User: The binder, a nanobody, covers a mostly helical surface of a bacterial plasmid stability protein, where hydrophobic side chains lie beside acidic and polar ones.

Target: MKYLLDTNVISEIRKRNSNPRVLSYMRNIPIEDLFLSVVCIGEIAKGIEKLPLGKKKEELAYWLDSAVPEQFADCILPLDSECMQEWGRMCAKSKRTLPVLDSLIAATALVHRLILLTRNISDFEDIPGLSCISPWNGKH

Starting nanobody: QLQLVESGGGLVQAGGSLRLSCTASGSQLSMGWFRQGPGKEREFVAYISRSGGKTYYADSVKGRFTISRDNAKNTLYLQMNSLKSEDTAVYYCAAYDTSIIFTVVWGKGTRVTVSS

How is each mutant judged?

Reply: Every structure and outcome here is computed rather than measured, and reflects how favorable a predicted interface looks. Each mutant is compared with the reference, the best design so far. Numbering runs sequentially along each chain and follows no antibody scheme.

User: Would I101W be expected to disrupt binding to the target?

Reply: Yes, predicted binding is weaker, so the starting design remains the reference. Binder I101 nestles among the target's I13, M26, I31, L34 and F72. With tryptophan, the nanobody cannot be placed reliably, perhaps because the rigid indole is too large for this hydrophobic pocket.

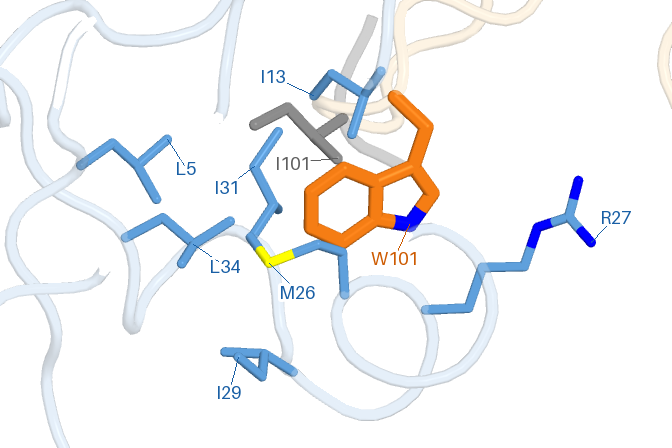
I101W, with the old side chain gray, the new one orange, and target residues including I13, M26, I31 and L34 blue. Throughout, dashed lines are the polar contacts of just the one model drawn; a bond that most other predictions lack is treated as absent in the text.

User: How does F102L alter the way the binder recognises the target?

Reply: Predicted recognition improves, and this mutant becomes the reference. Phenylalanine touches the target's I10, I13, W63, V68 and F72, while leucine keeps W63 and the backbone hydrogen bond to Q71. Elsewhere, binder L29 and R50 settle against target E70, and binder K54 against D65, as binder F34 and E43 leave target E59 and K55. The smaller side chain may let the whole nanobody seat differently.

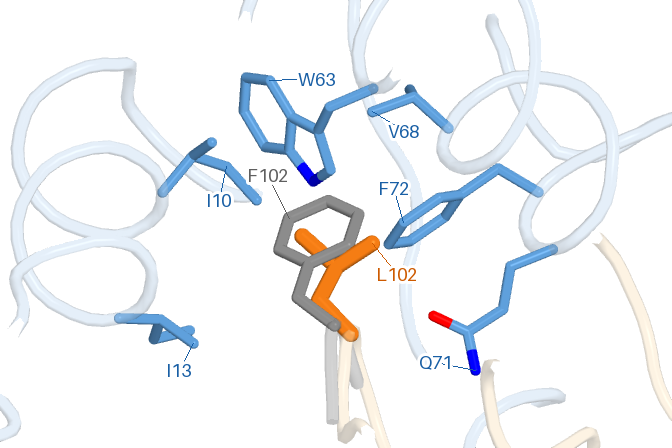
F102L among target I10, I13, W63, V68, Q71 and F72.

User: Is predicted binding diminished in the I101S mutant?

Reply: Yes, it is predicted to fall sharply, and no dependable bound arrangement emerges. Small, polar serine probably leaves the pocket around target M26, L34 and F72 unfilled. Together with tryptophan, this suggests that both size and hydrophobicity matter, and the binder keeps I101.

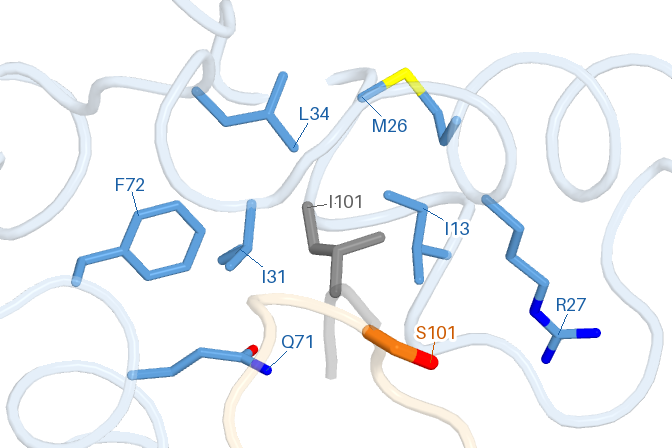
I101S overlaid on the reference pose, near target I13, M26, L34 and F72.

User: Would R50G disrupt the modelled binding?

Reply: Yes, modelled binding weakens, so R50 stays. Glycine preserves the backbone hydrogen bond to target E70 but loses arginine's packing against it, and binder K54 no longer rests on target D65. A long, positive side chain plausibly suits this acidic stretch of helix.

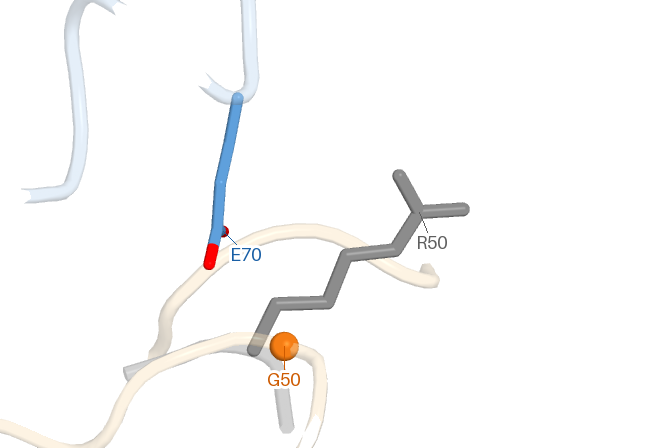
R50G beside target E70.

User: What does T103Y do to recognition of the target?

Reply: Predicted recognition becomes much worse, and T103 is retained. This binder threonine only grazes target R27, and with tyrosine the complex is uncertain. The ring may lack room, but such a marginal contact does not explain the size of the loss.

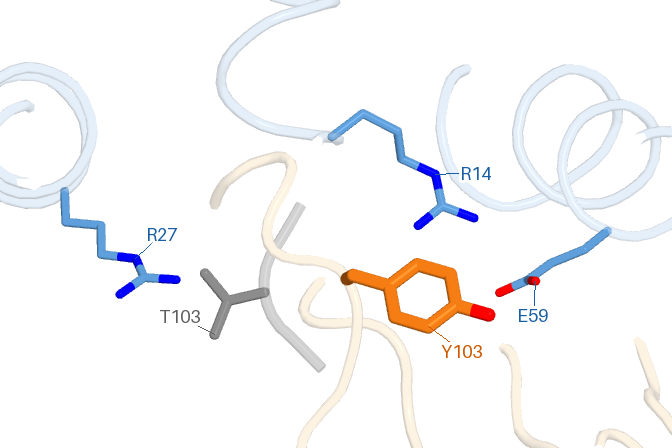
T103Y overlaid on the reference pose, near target R14, R27 and E59.

User: Does Y56F diminish predicted binding?

Reply: No, predicted binding is about the same, and the reference keeps Y56. Removing the hydroxyl costs the hydrogen bond to target D65, but the ring still lies against target Y62 and now meets E58. The aromatic ring seems to matter more than the hydroxyl.

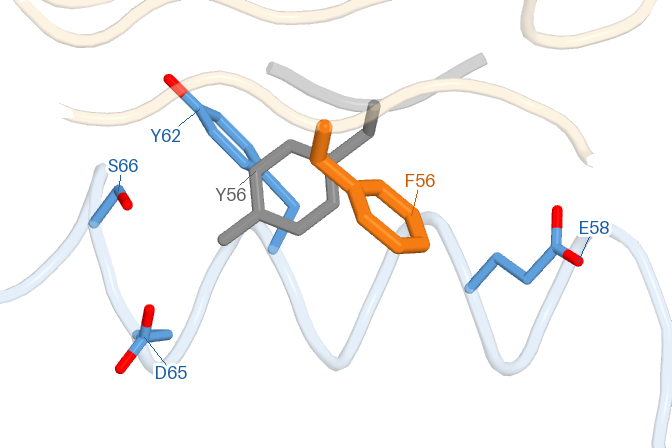
Y56F with target E58, Y62, D65 and S66.

User: Would D97L be expected to disrupt binding?

Reply: Yes, predicted binding is severely disrupted, so D97 stays. This binder aspartate hydrogen-bonds to target Q71 through the backbone, whereas the leucine mutant has no trustworthy placement. Aspartate often stabilises turns, so it may help shape the loop that carries binder I101 and L102.

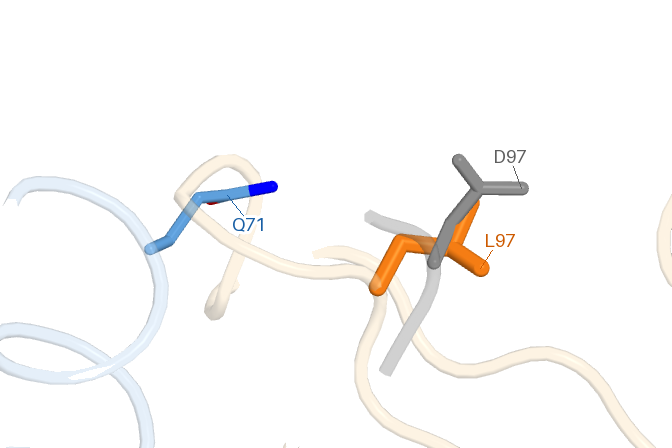
D97L overlaid on the reference pose, beside target Q71.

User: How does S99L change recognition?

Reply: Recognition is computed to worsen greatly, and the mutation is dropped. Binder S99 just brushes target I31. Leucine might seem a natural partner for that hydrophobic residue, yet the mutant finds no settled position on the target. The loop may need something small or polar here.

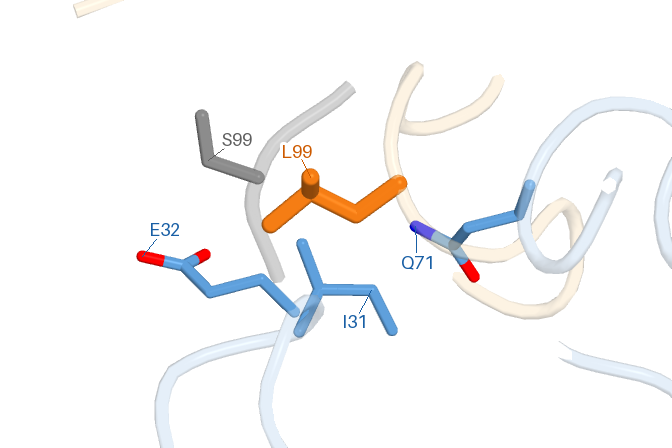
S99L overlaid on the reference pose, near target I31, E32 and Q71.

User: Is modelled binding diminished with S99M?

Reply: Yes, modelled binding is far weaker, so S99 remains. Its light touch on target I31 again gives way to an unresolved complex. Methionine is unbranched and more flexible than leucine, which suggests that the trouble is added bulk or the missing hydroxyl, rather than one particular shape.

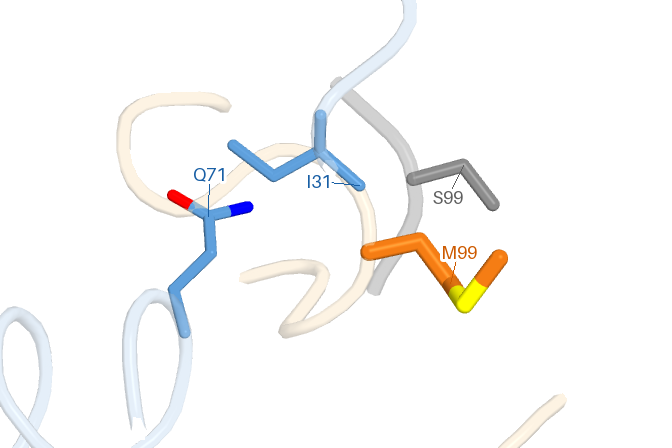
S99M overlaid on the reference pose, near target I31 and Q71.

User: Would S49T disrupt predicted binding?

Reply: No, it is predicted to enhance binding, and it joins F102L in the reference. Both serine and threonine only skim target S66 and E70, while binder Y47 and K54 lose their packing on target Y62 and D65, respectively. These contacts do not account for the gain. The extra methyl group might steady the binder locally.

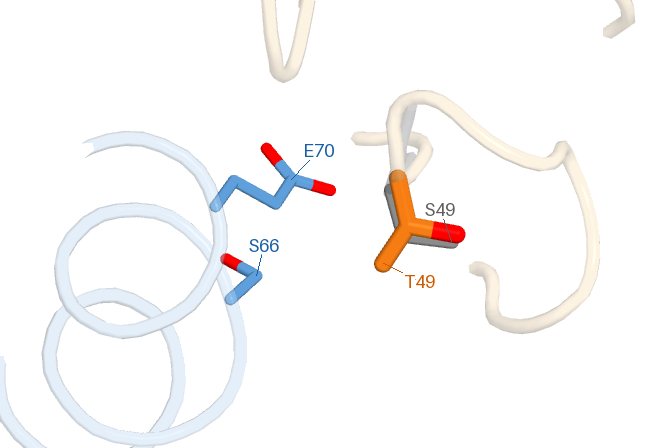
S49T beside target S66 and E70.

User: How does T49N alter recognition?

Reply: Predicted recognition worsens, so T49 is kept. Asparagine has the same faint contact with target S66 and E70, and also brushes Y62. Binder Y47 returns to target Y62, while binder L102 trades target F72 for I13. The longer amide may nudge the interface into a less favorable fit.

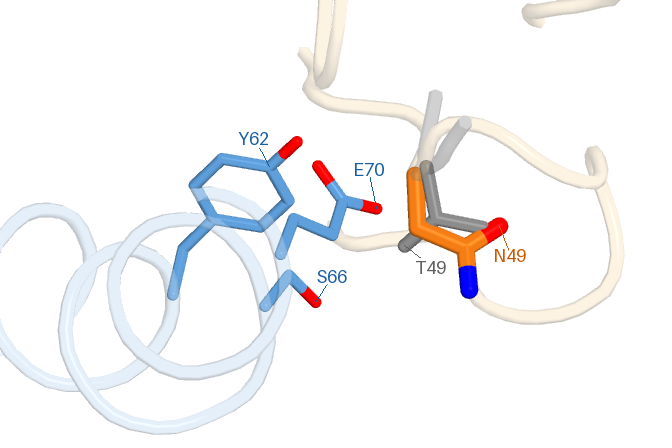
T49N near target Y62, S66 and E70.

User: Is binding expected to diminish in the K54N mutant?

Reply: Yes, it is expected to weaken, and K54 stays. In the current reference, this binder lysine forms a salt bridge with target D65. Asparagine, shorter and uncharged, makes no lasting contact with the target, so the missing charge pair is the likely cause.

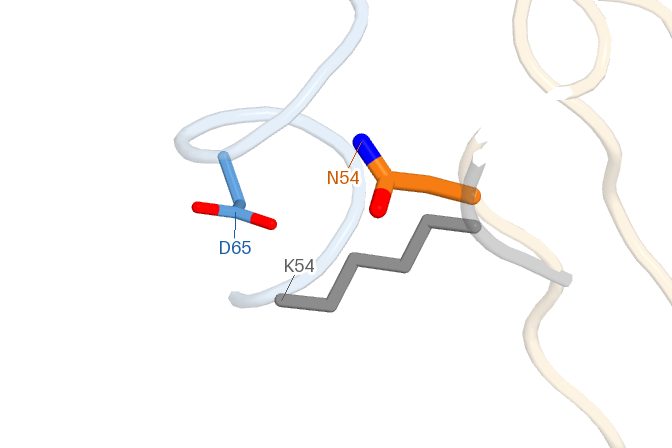
K54N beside target D65.

User: Would L29K disrupt binding in the predictions?

Reply: Yes, predicted binding suffers heavily, and L29 is retained. The binder's leucine leans on target E70 and Q71, while the lysine mutant cannot be positioned with any certainty. Although lysine could in principle pair with glutamate, this spot appears to favor nonpolar packing along the carbon portions of those side chains.

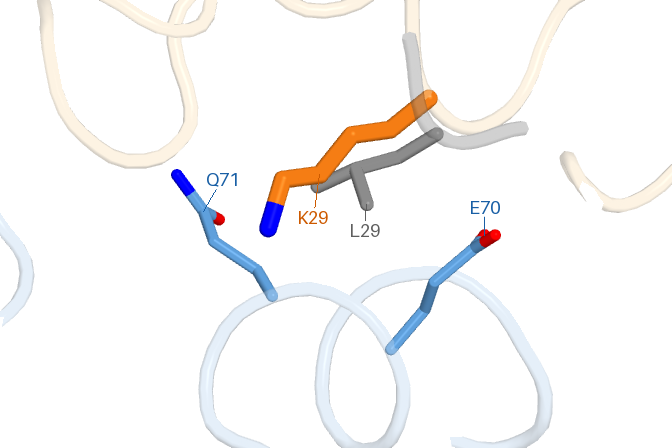
L29K beside target E70 and Q71.

User: What effect does S30D have on recognition?

Reply: Modelled recognition is far poorer, so S30 stays. This binder serine holds target E70 through backbone and side-chain hydrogen bonds. Aspartate yields no reliable complex, probably because it brings a negative charge right up to the glutamate.

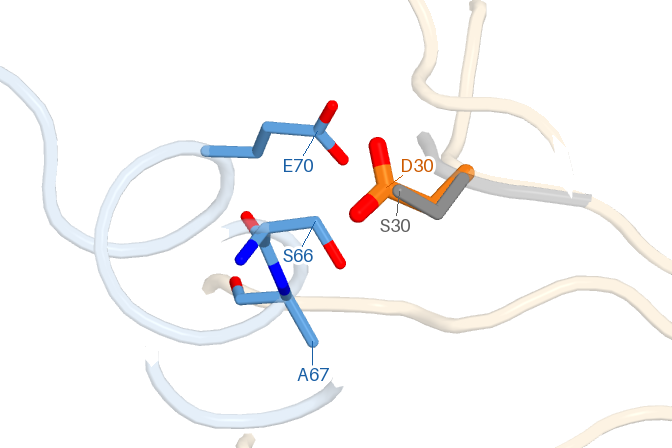
S30D overlaid on the reference pose, near target S66, A67 and E70.

User: Does Y56W diminish predicted binding?

Reply: No, predicted binding is enhanced, and Y56W is carried forward with S49T/F102L. Tryptophan gives up the hydrogen bond to target D65 but spans target Y62 and S66, and binder Y47 regains its packing on Y62. Since phenylalanine also loses that bond with little effect, the gain plausibly comes from the broader ring covering more of the helix.

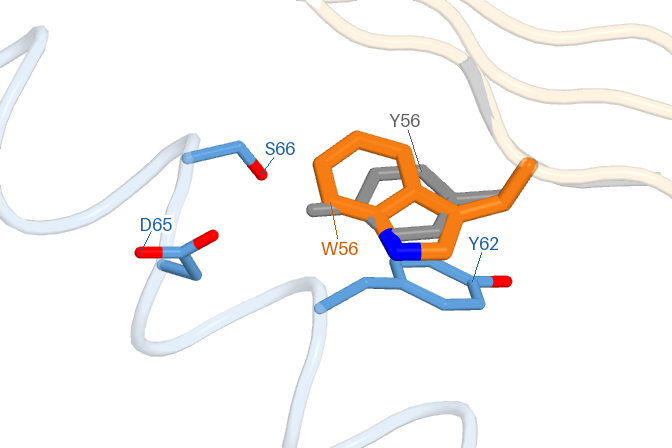
Y56W with target Y62, D65 and S66.

User: Would D97Y be expected to disrupt binding?

Reply: Yes, the predicted loss is large, and the binder keeps D97. Where aspartate has its backbone hydrogen bond to target Q71, tyrosine leaves the binding mode undefined. An aliphatic and an aromatic replacement both fare badly, consistent with a loop that needs a compact polar or acidic residue here.

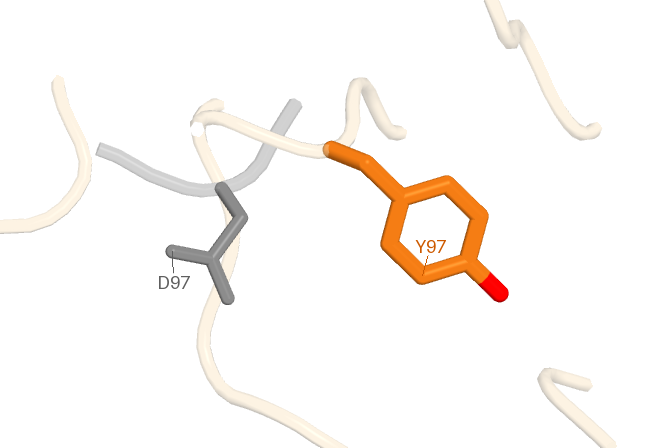
D97Y, with no target residue close enough to be drawn.

User: How does Y96V alter recognition?

Reply: Predicted recognition deteriorates sharply, so Y96 remains. The binder's tyrosine lies against target W63 and A67 and hydrogen-bonds to W63. Valine keeps only A67, and binder R50 also loses its packing on target E70. Valine is presumably too short to reach the tryptophan, and it has no hydroxyl to offer.

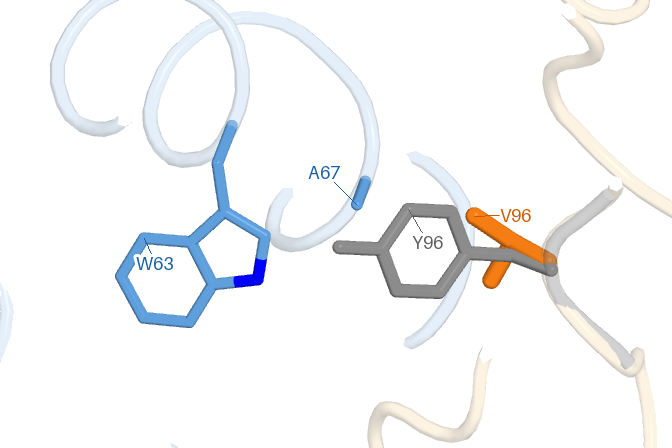
Y96V beside target W63 and A67.

User: Is computed binding diminished in the T98V mutant?

Reply: Yes, computed binding drops steeply, and T98 stays. This binder threonine makes only glancing contact with target I31 and Q71, yet valine leaves the nanobody's placement in doubt. The two are nearly the same shape, so the hydroxyl may support the loop in a way that the target contacts do not reveal.

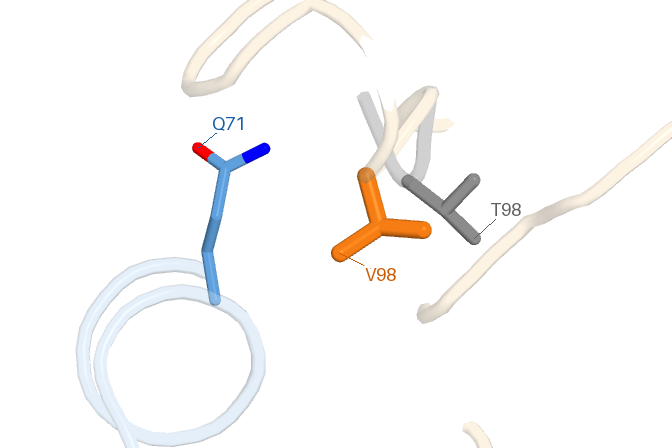
T98V overlaid on the reference pose, beside target Q71.

User: Which design ranks highest overall?

Reply: S49T/Y56W/F102L ranks highest, with a confidently modelled interface and far better predicted binding than the starting nanobody.

Its sequence is: QLQLVESGGGLVQAGGSLRLSCTASGSQLSMGWFRQGPGKEREFVAYITRSGGKTWYADSVKGRFTISRDNAKNTLYLQMNSLKSEDTAVYYCAAYDTSIILTVVWGKGTRVTVSS

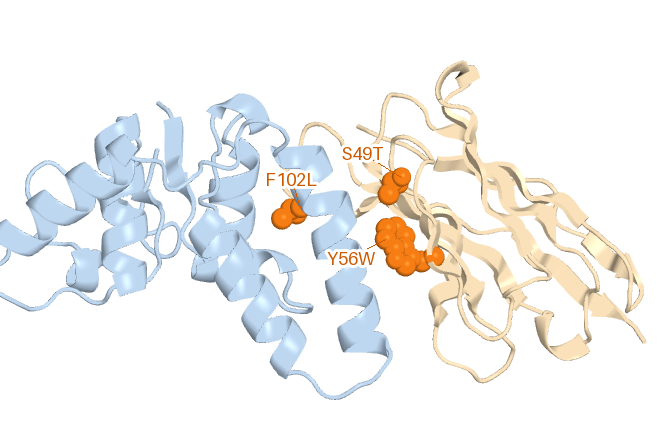
The whole final complex, with the target pale blue, the binder pale orange, and the side chains changed by S49T/Y56W/F102L as orange spheres.

User: What does this target want from a binder?

Reply: The predictions favor medium-sized aliphatic side chains on the hydrophobic patch. Binder I101 fits among target I13, M26, I31, L34 and F72, and in the final design binder L102 meets I10, A67, V68 and F72. Nearby, binder Y96 reaches target W63 and A67, binder I100 rests on R27, and binder D97 and I100 make backbone hydrogen bonds to target Q71.

Along the target helix from Y62 to E70, they favor aromatic cover and partners for the acidic residues. Binder F44, Y47 and W56 gather around Y62, K54 pairs with D65, and L29, S30 and R50 engage E70 through packing or hydrogen bonds. Threonine is the best of the residues tried at binder position 49.

On the binder, the predictions disfavor an acid at 30, lysine at 29, shorter neutral residues at 50 and 54, valine at 96, and either a very large or a small polar residue at 101. They also favor leaving D97, T98, S99 and T103 small and polar. Those side chains make little contact with the target, yet every bulkier or more hydrophobic replacement tried there is predicted to bind far worse.